# A nanobody against a Bacillales DUF4160 protein

The target, a DUF4160 domain-containing protein from Bacillales, possibly just one domain of it: MPKISEFGGISIYLYYNDHDPPHFHVIYSELRTRIEIMTGEYLREDKPLPRTKEKDVIMWLDIHKGDMIKAWYECRCKEAPRKIPPLY

The starting nanobody: QVQLVESGGGLVQAGGSLRLSCAASGYSSNVAFDGWFRQAPGKEREGVAAMRGDGAGVLYADSVKGRFTISRDKGKNTVYLQMDSLKPEDTATYYCAAHVEYSGYGYSRQWGQGTQVTVSS

Computed backbone of the complex, before any changes:
Amino acid sequence: MPKISEFGGISIYLYYNDHDPPHFHVIYSELRTRIEIMTGEYLREDKPLPRTKEKDVIMWLDIHKGDMIKAWYECRCKEAPRKIPPLY
Amino acid sequence: QVQLVESGGGLVQAGGSLRLSCAASGYSSNVAFDGWFRQAPGKEREGVAAMRGDGAGVLYADSVKGRFTISRDKGKNTVYLQMDSLKPEDTATYYCAAHVEYSGYGYSRQWGQGTQVTVSS
């Protein structure tokens, strides 16, 4: 499970053989959740991040969505996905 | 619901400048602007400039860094995108986005109708 980015206690991960639609995994403290790359929405029934952390992740995603999608498909092709700069 | 209206688009020569405005109206007096996005024909909408809610500043896509500047009216109802040194590659429909705050659920984003920017060579 490659780590794509890390900031503010938030870790962003992809899996090499994950299901559609394109999404990423967020770990913050003991919370683990998933966000769809194209929409920024949590996958159904996933628990939300704390509000301030959610805003940070969405801001980061807004700027890096294109690179996240590329990293998703790099994982699907079993290549090492690109790393993405942290929000801060 | 917040209503967002973009303006300031138009046709401009390469190397020129435009200033986009996004005005918010509706039931909420506290609009949380997310920033500016653009979509060229046949491409996915992409983030151009984003605003941090904690006051730590702004984030720009690499393709516009140094050329575009996002700013906000002190009254908090208008956000701007100053676009300098425009290139034909900047041709797109430009949208602003904002969200309404809610708990227990994901992020709910509101979009404007967009304003067209066309940069000729």

The site on the target comprised helical residues R51, E54, K55, I58, M59, W60, D62, I63 and H64, with Y42, P48, L49, P50 and L87 in loops. Numbering runs sequentially along each chain and follows no antibody scheme. All structures, and all gains or losses in binding, were computed rather than measured.

Each mutant was built on and compared with the reference, the best design up to that point. The first reference was the starting nanobody, which could not be placed reliably on the target. All mutations are in the binder.

## The CDR2 and CDR3 loops

With V58->I and L59->D in CDR2, computed binding went down. The mutant added a methylene at one position and exchanged a hydrophobic side chain for an acid at the next. Neither it nor the reference had a dependable pose, so contacts could not explain the loss.

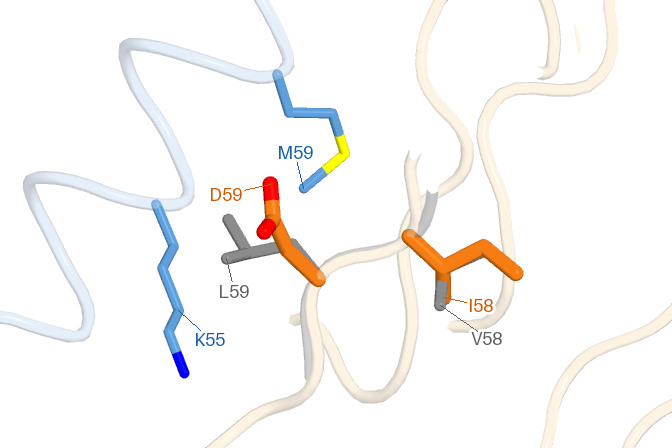
V58->I and L59->D near target K55 and M59, with old side chains gray, new ones orange and target residues blue. The close-ups each come from a single predicted structure, whose polar contacts are dashed; the description keeps to bonds found in a majority of the models.

Combining R52->F in CDR2 with Y107->A in CDR3 decreased predicted affinity. A positive charge gave way to an aromatic ring, and another ring was cut back to a methyl. The placement remained too uncertain to suggest a cause.

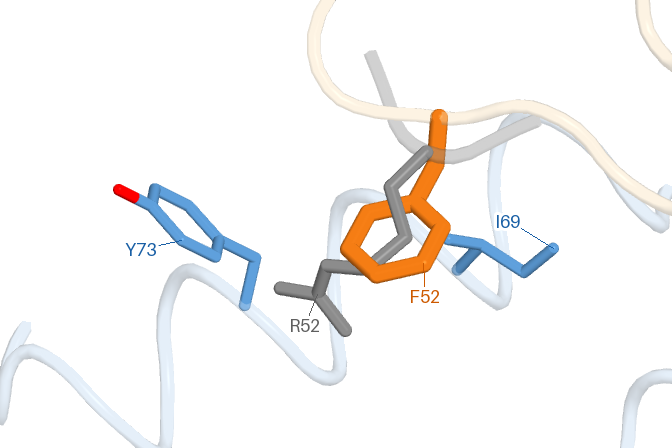
R52->F with target I69 and Y73, the old binder overlaid on the new pose.

M51->I in CDR2, with Y105->E and Y107->S in CDR3, sent computed binding up, and this mutant became the reference. It had a credible pose, although none of the three new residues touched the target consistently. Their effect may have been indirect, perhaps through loop shape, and could not be assigned to any one mutation.

In this pose, binder A50 and L59 lay against a hydrophobic patch formed by target M59, I63 and L87. Three salt bridges also held it: binder R52 to target D56, binder E101 to target R51, and binder R109 to target D62.

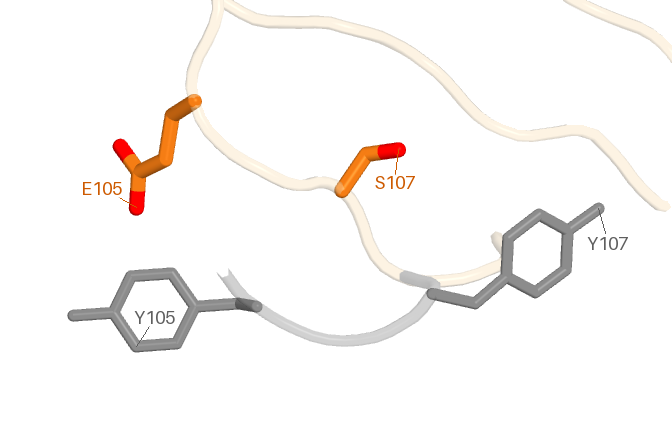
Y107->S and Y105->E, with no target residue near enough to be drawn.

## CDR1 and the charged helix face

Predicted affinity decreased sharply with F33->Y in CDR1 and E101->R in CDR3. Binder F33 had made no lasting contact, whereas E101 had paired with target R51. The mutant had no reliable pose, and the effect of the added hydroxyl could not be separated from that of the charge reversal.

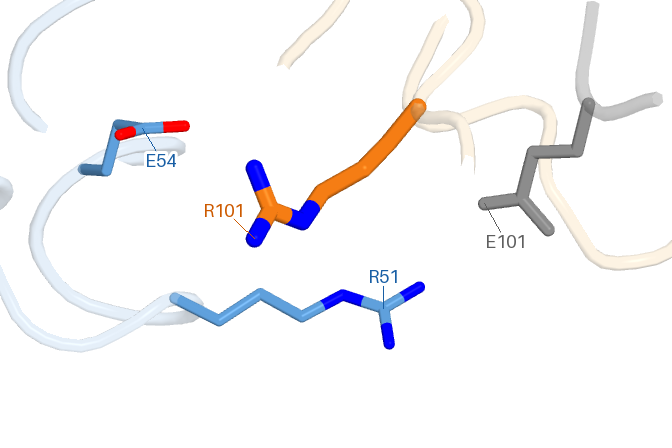
E101->R beside target R51 and E54, overlaid on the reference pose.

A32->I and D34->N in CDR1, together with V58->T in CDR2, drove computed binding far down. None of the original residues had held a steady contact with the target, yet the mutant could no longer be placed. The contacts left this unexplained, though residues outside an interface can still support the loops that form it.

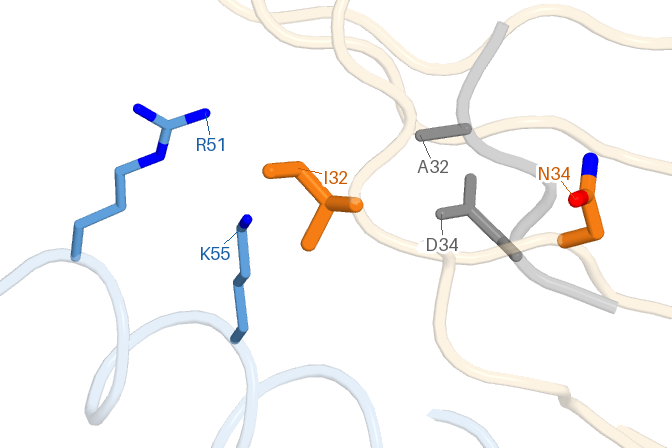
A32->I and D34->N near target R51 and K55, overlaid on the reference pose.

## Around the hydrophobic patch

The CDR2 pair G57->V and V58->L brought a large decrease in predicted affinity. Binder G57 had only grazed target M59, and V58 had no persistent partner. Both side chains grew and the pose became uncertain, but no substantial lost contact accounted for the result.

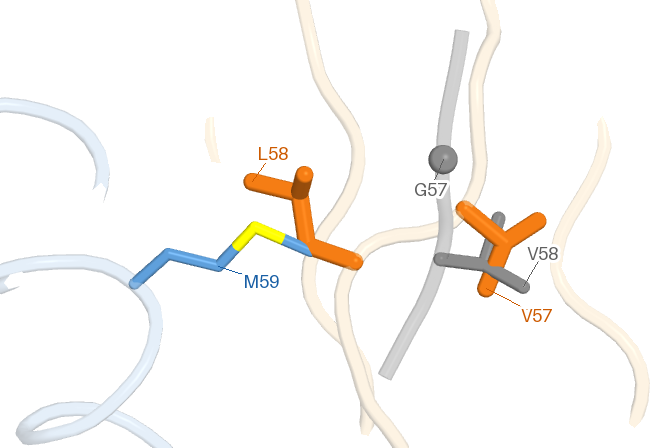
V58->L and G57->V near target M59, overlaid on the reference pose.

For R52->K, G57->K and R109->G, computed binding went down steeply. Binder R52 had paired with target D56 and rested on target M59, while R109 had paired with target D62. Lysine kept the charge at 52 and added one at 57, but glycine at 109 could form no salt bridge. That loss was a plausible contributor to a mutant with no dependable pose.

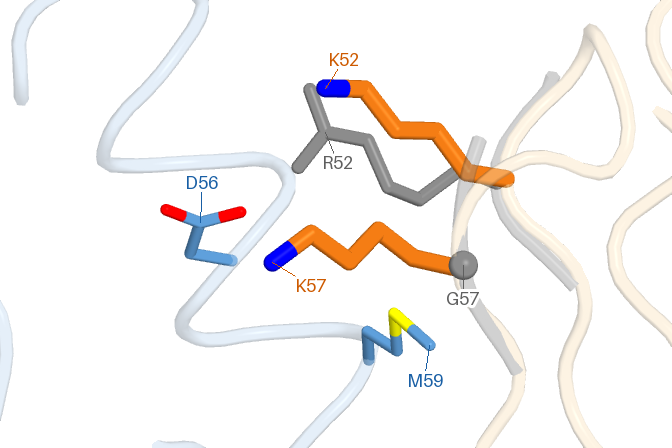
R52->K and G57->K with target D56 and M59, overlaid on the reference pose.

G57->N with L59->E greatly decreased predicted affinity. Binder G57 had been a marginal contact, but L59 had nestled against target I63 and L87. A carboxylate is costly to bury against such hydrocarbon side chains, which may explain why no convincing pose remained.

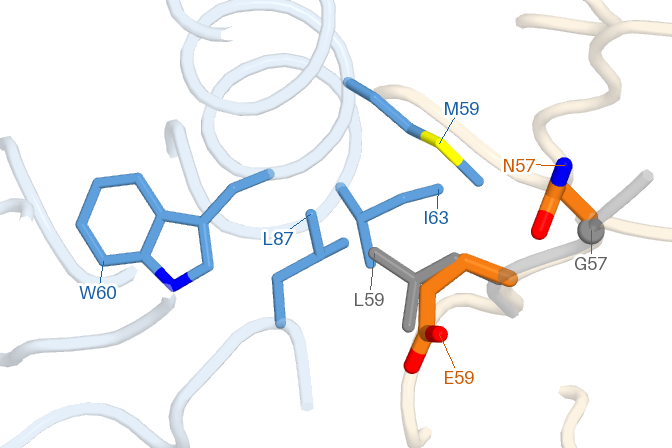
L59->E and G57->N with target M59, W60, I63 and L87, overlaid on the reference pose.

Computed binding also went down with V58->S and L59->G, though less severely. Binder V58 had no regular contact to lose, while glycine at 59 removed the whole side chain that had covered target I63 and L87. The placement turned uncertain, consistent with a need for some nonpolar surface there.

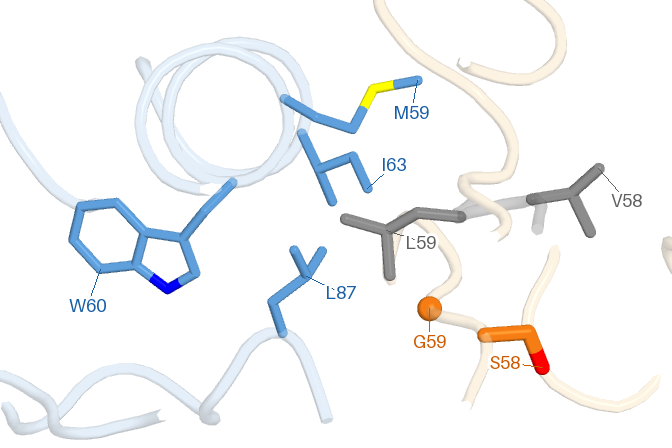
L59->G and V58->S with target M59, W60, I63 and L87.

## The salt bridges and the neighboring CDR2 strand

E101->Y and R109->I, both in CDR3, decreased predicted affinity by a wide margin. The old residues had formed salt bridges with target R51 and D62, respectively, and neither neutral replacement could do so. No reliable pose survived, and the share due to each mutation was unknown.

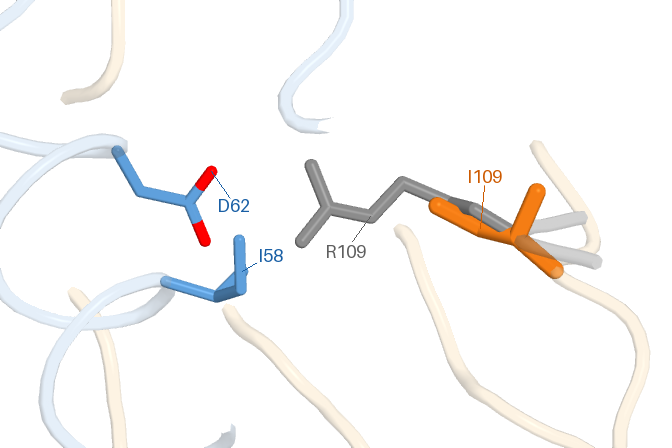
R109->I beside target I58 and D62, overlaid on the reference pose.

G57->V with L59->T left computed binding essentially level, and the reference was kept. Binder V57 packed against target L87 and Y88, where glycine had only brushed target M59. Binder T59 retained the leucine's contacts with target I63 and L87, probably helped by its methyl group. Valine at 57 was therefore tolerable in this combination, despite the earlier loss alongside V58->L.

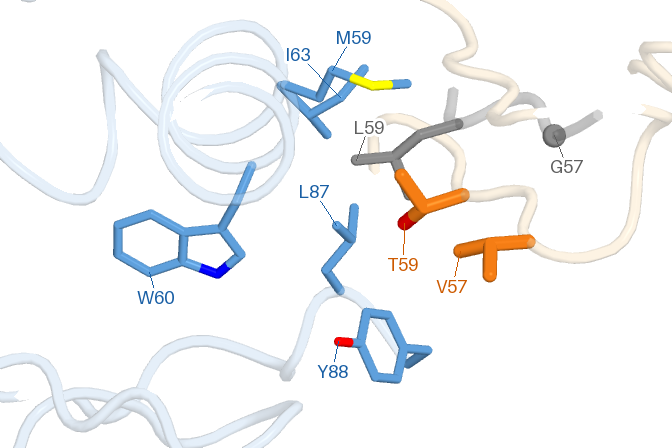
L59->T and G57->V with target M59, W60, I63, L87 and Y88.

A large decrease in predicted affinity followed V58->F and R109->Y. Position 58 had offered the target no steady contact, whereas binder R109 had neutralized target D62. Tyrosine can donate a hydrogen bond but carries no positive charge, a possible reason why this mutant could not be placed with confidence.

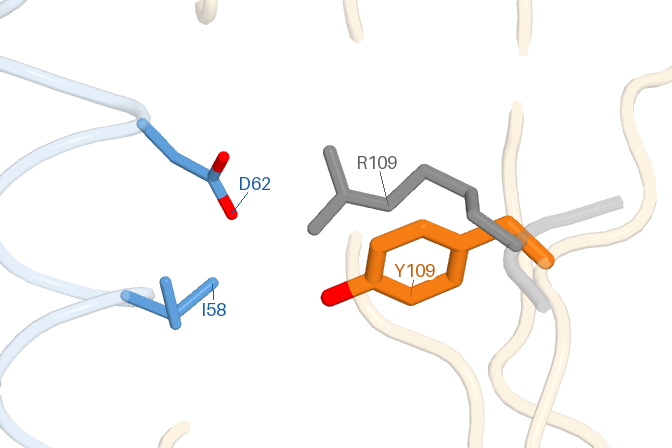
R109->Y beside target I58 and D62, overlaid on the reference pose.

I51->M, which restored the starting residue, and R109->M together took computed binding far down and left the pose unresolved. Binder I51 had no consistent target contact. Methionine at 109 kept a long, flexible side chain but could not pair with target D62. Every mutant lacking R109 had fared badly, suggesting that its charge mattered, although each also carried another mutation.

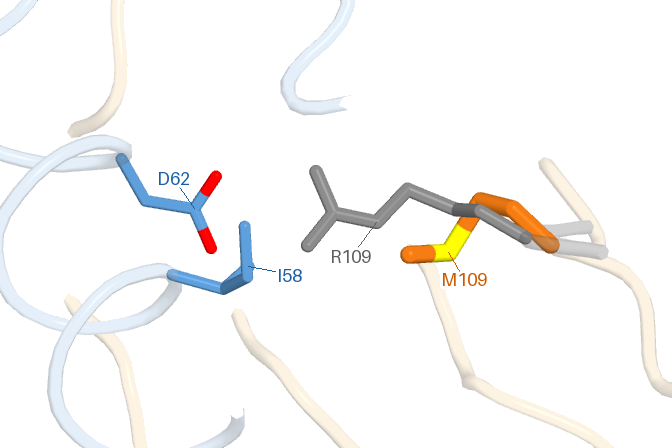
R109->M beside target I58 and D62, overlaid on the reference pose.

With A50->S and G57->D in CDR2, predicted affinity decreased heavily. The methyl of binder A50 had sat against target M59 and I63, and G57 had just reached target M59. A hydroxyl and a carboxylate probably suited this greasy surface poorly, and the mutant had no trustworthy pose.

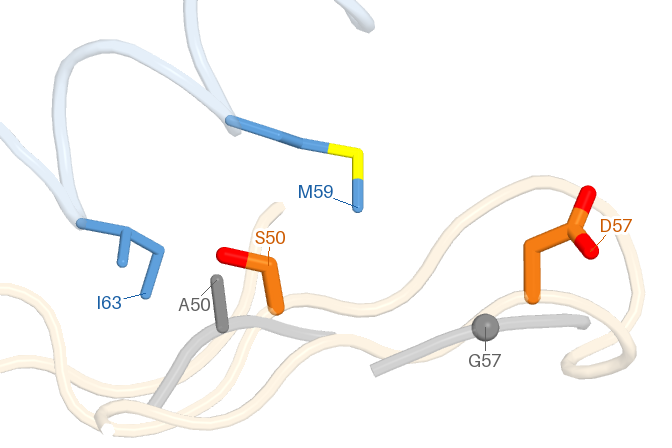
A50->S and G57->D with target M59 and I63.

G57->T with E101->R increased predicted affinity, making this mutant the new reference. Binder T57 lightly touched target L87 and Y88 instead of M59, and binder R52 gained packing against target L87. Binder R101 had no steady contact to replace the glutamate's salt bridge with target R51.

That bridge was thus dispensable here, and the modest new packing may have helped. The same E101->R had accompanied a steep loss with F33->Y, which raised suspicion of the tyrosine without proving it responsible.

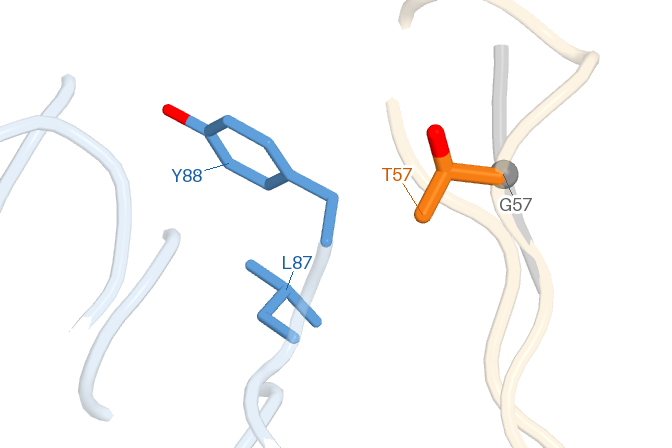
G57->T with target L87 and Y88, the old binder overlaid on the new pose.

## Position 52 and the surface around target K55

R52->H and L59->N sent computed binding sharply down. Binder R52 had bridged to target D56 and lain across target M59, L87 and Y88, while L59 had covered target I63 and L87. The mutant had no reliable pose. A polar amide on the hydrophobic patch was one likely cause, though the histidine's part could not be separated.

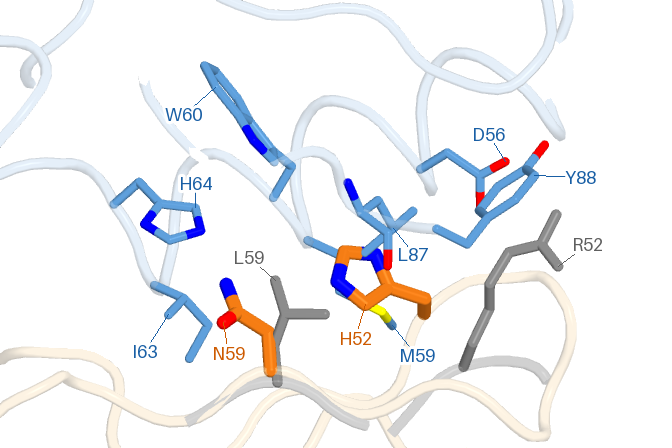
R52->H and L59->N with target D56, M59, I63, L87 and their neighbors, overlaid on the reference pose.

The triple mutant A32->L, R52->S and S107->M decreased predicted affinity. Binder L32 packed against target R51 and K55, where alanine had only skimmed K55. Binder S52 kept a contact with target Y88 but gave up the arginine's salt bridge and other packing. Binder M107 pressed against target E54 and K55, whereas serine had lightly touched target R51. A like-charge encounter between binder D62 and target D67 also disappeared, yet the combination still fell short.

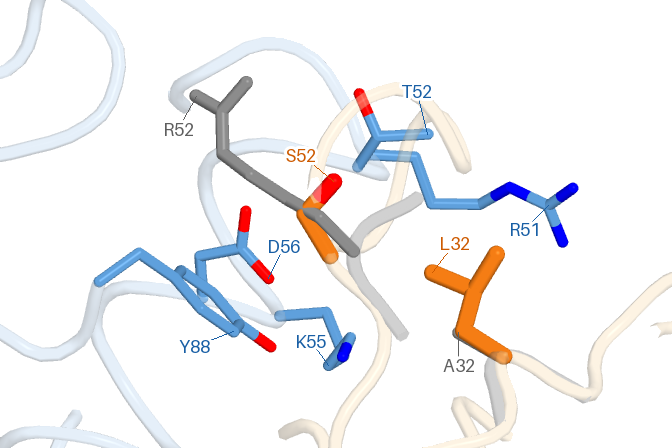
R52->S and A32->L with target R51, T52, K55, D56 and Y88, the old binder overlaid on the new pose.

A32->L and R52->S, with S107 retained, sent computed binding far up, and this mutant became the reference. The pose shifted. Binder L32 settled against target K55, probably using the lysine's hydrocarbon stem, while S52 only brushed target K55 and M59. Binder F33 gained packing on target K55 and I58, and binder S29 gained a backbone hydrogen bond to target R51. Binder A50 lost its contact with target I63, and the repulsive pairing of binder D62 with target D67 was again absent.

The smaller residue at 52 may have let CDR1 move closer, although the two mutations were never tested apart. The comparison with the triple mutant did isolate position 107, where methionine was much worse than serine. Serine hydrogen-bonded to target E54 in the shifted pose, which methionine's side chain could not have done in the same way.

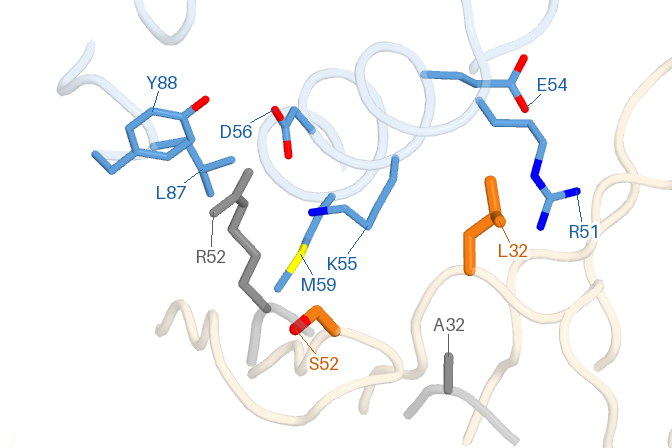
R52->S and A32->L with target R51, E54, K55, D56, M59, L87 and Y88.

## The whole interface

The best design carried A32->L, M51->I, R52->S, G57->T, E101->R, Y105->E and Y107->S. Its predicted affinity was far above that of the start, and its interface was modelled with moderate confidence.

Its sequence: QVQLVESGGGLVQAGGSLRLSCAASGYSSNVLFDGWFRQAPGKEREGVAAISGDGATVLYADSVKGRFTISRDKGKNTVYLQMDSLKPEDTATYYCAAHVRYSGEGSSRQWGQGTQVTVSS

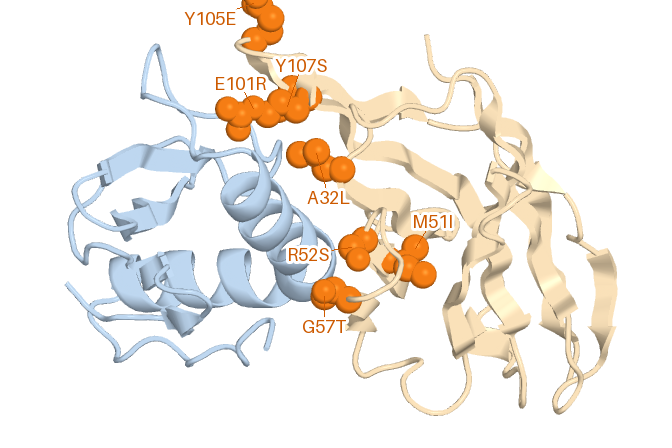
The final complex, with the target pale blue, the binder pale orange and side chains that differ from the start as orange spheres.

The predictions favored nonpolar cover along the target helix. Binder F33 lay across target K55, I58, M59 and D62, flanked by L32 on target K55 and framework F37 on target D62. In CDR2, binder A50 met target M59, T57 met target M59 and L87, and L59 met target I63 and L87. Threonine was tolerated at 59 alongside V57, but mutants with an acid, amide or glycine at 59 all lost computed binding.

The target's acids favored positive charges and hydrogen-bond donors. Binder R109 paired with target D62. In the final pose, binder R101 formed a salt bridge with target E54 and hydrogen bonds to the target L49 backbone and, through a backbone group, to target R51. Binder H99 and S107 also hydrogen-bonded to target E54, with H99 resting on target I58.

Overall, the predictions favored keeping R109, a small polar residue at 107, and serine at 52 together with leucine at 32. They argued against methionine at 107 and, less directly because those mutations came in combinations, against a hydroxyl at 33 or 50 and charged side chains at 57 or 59.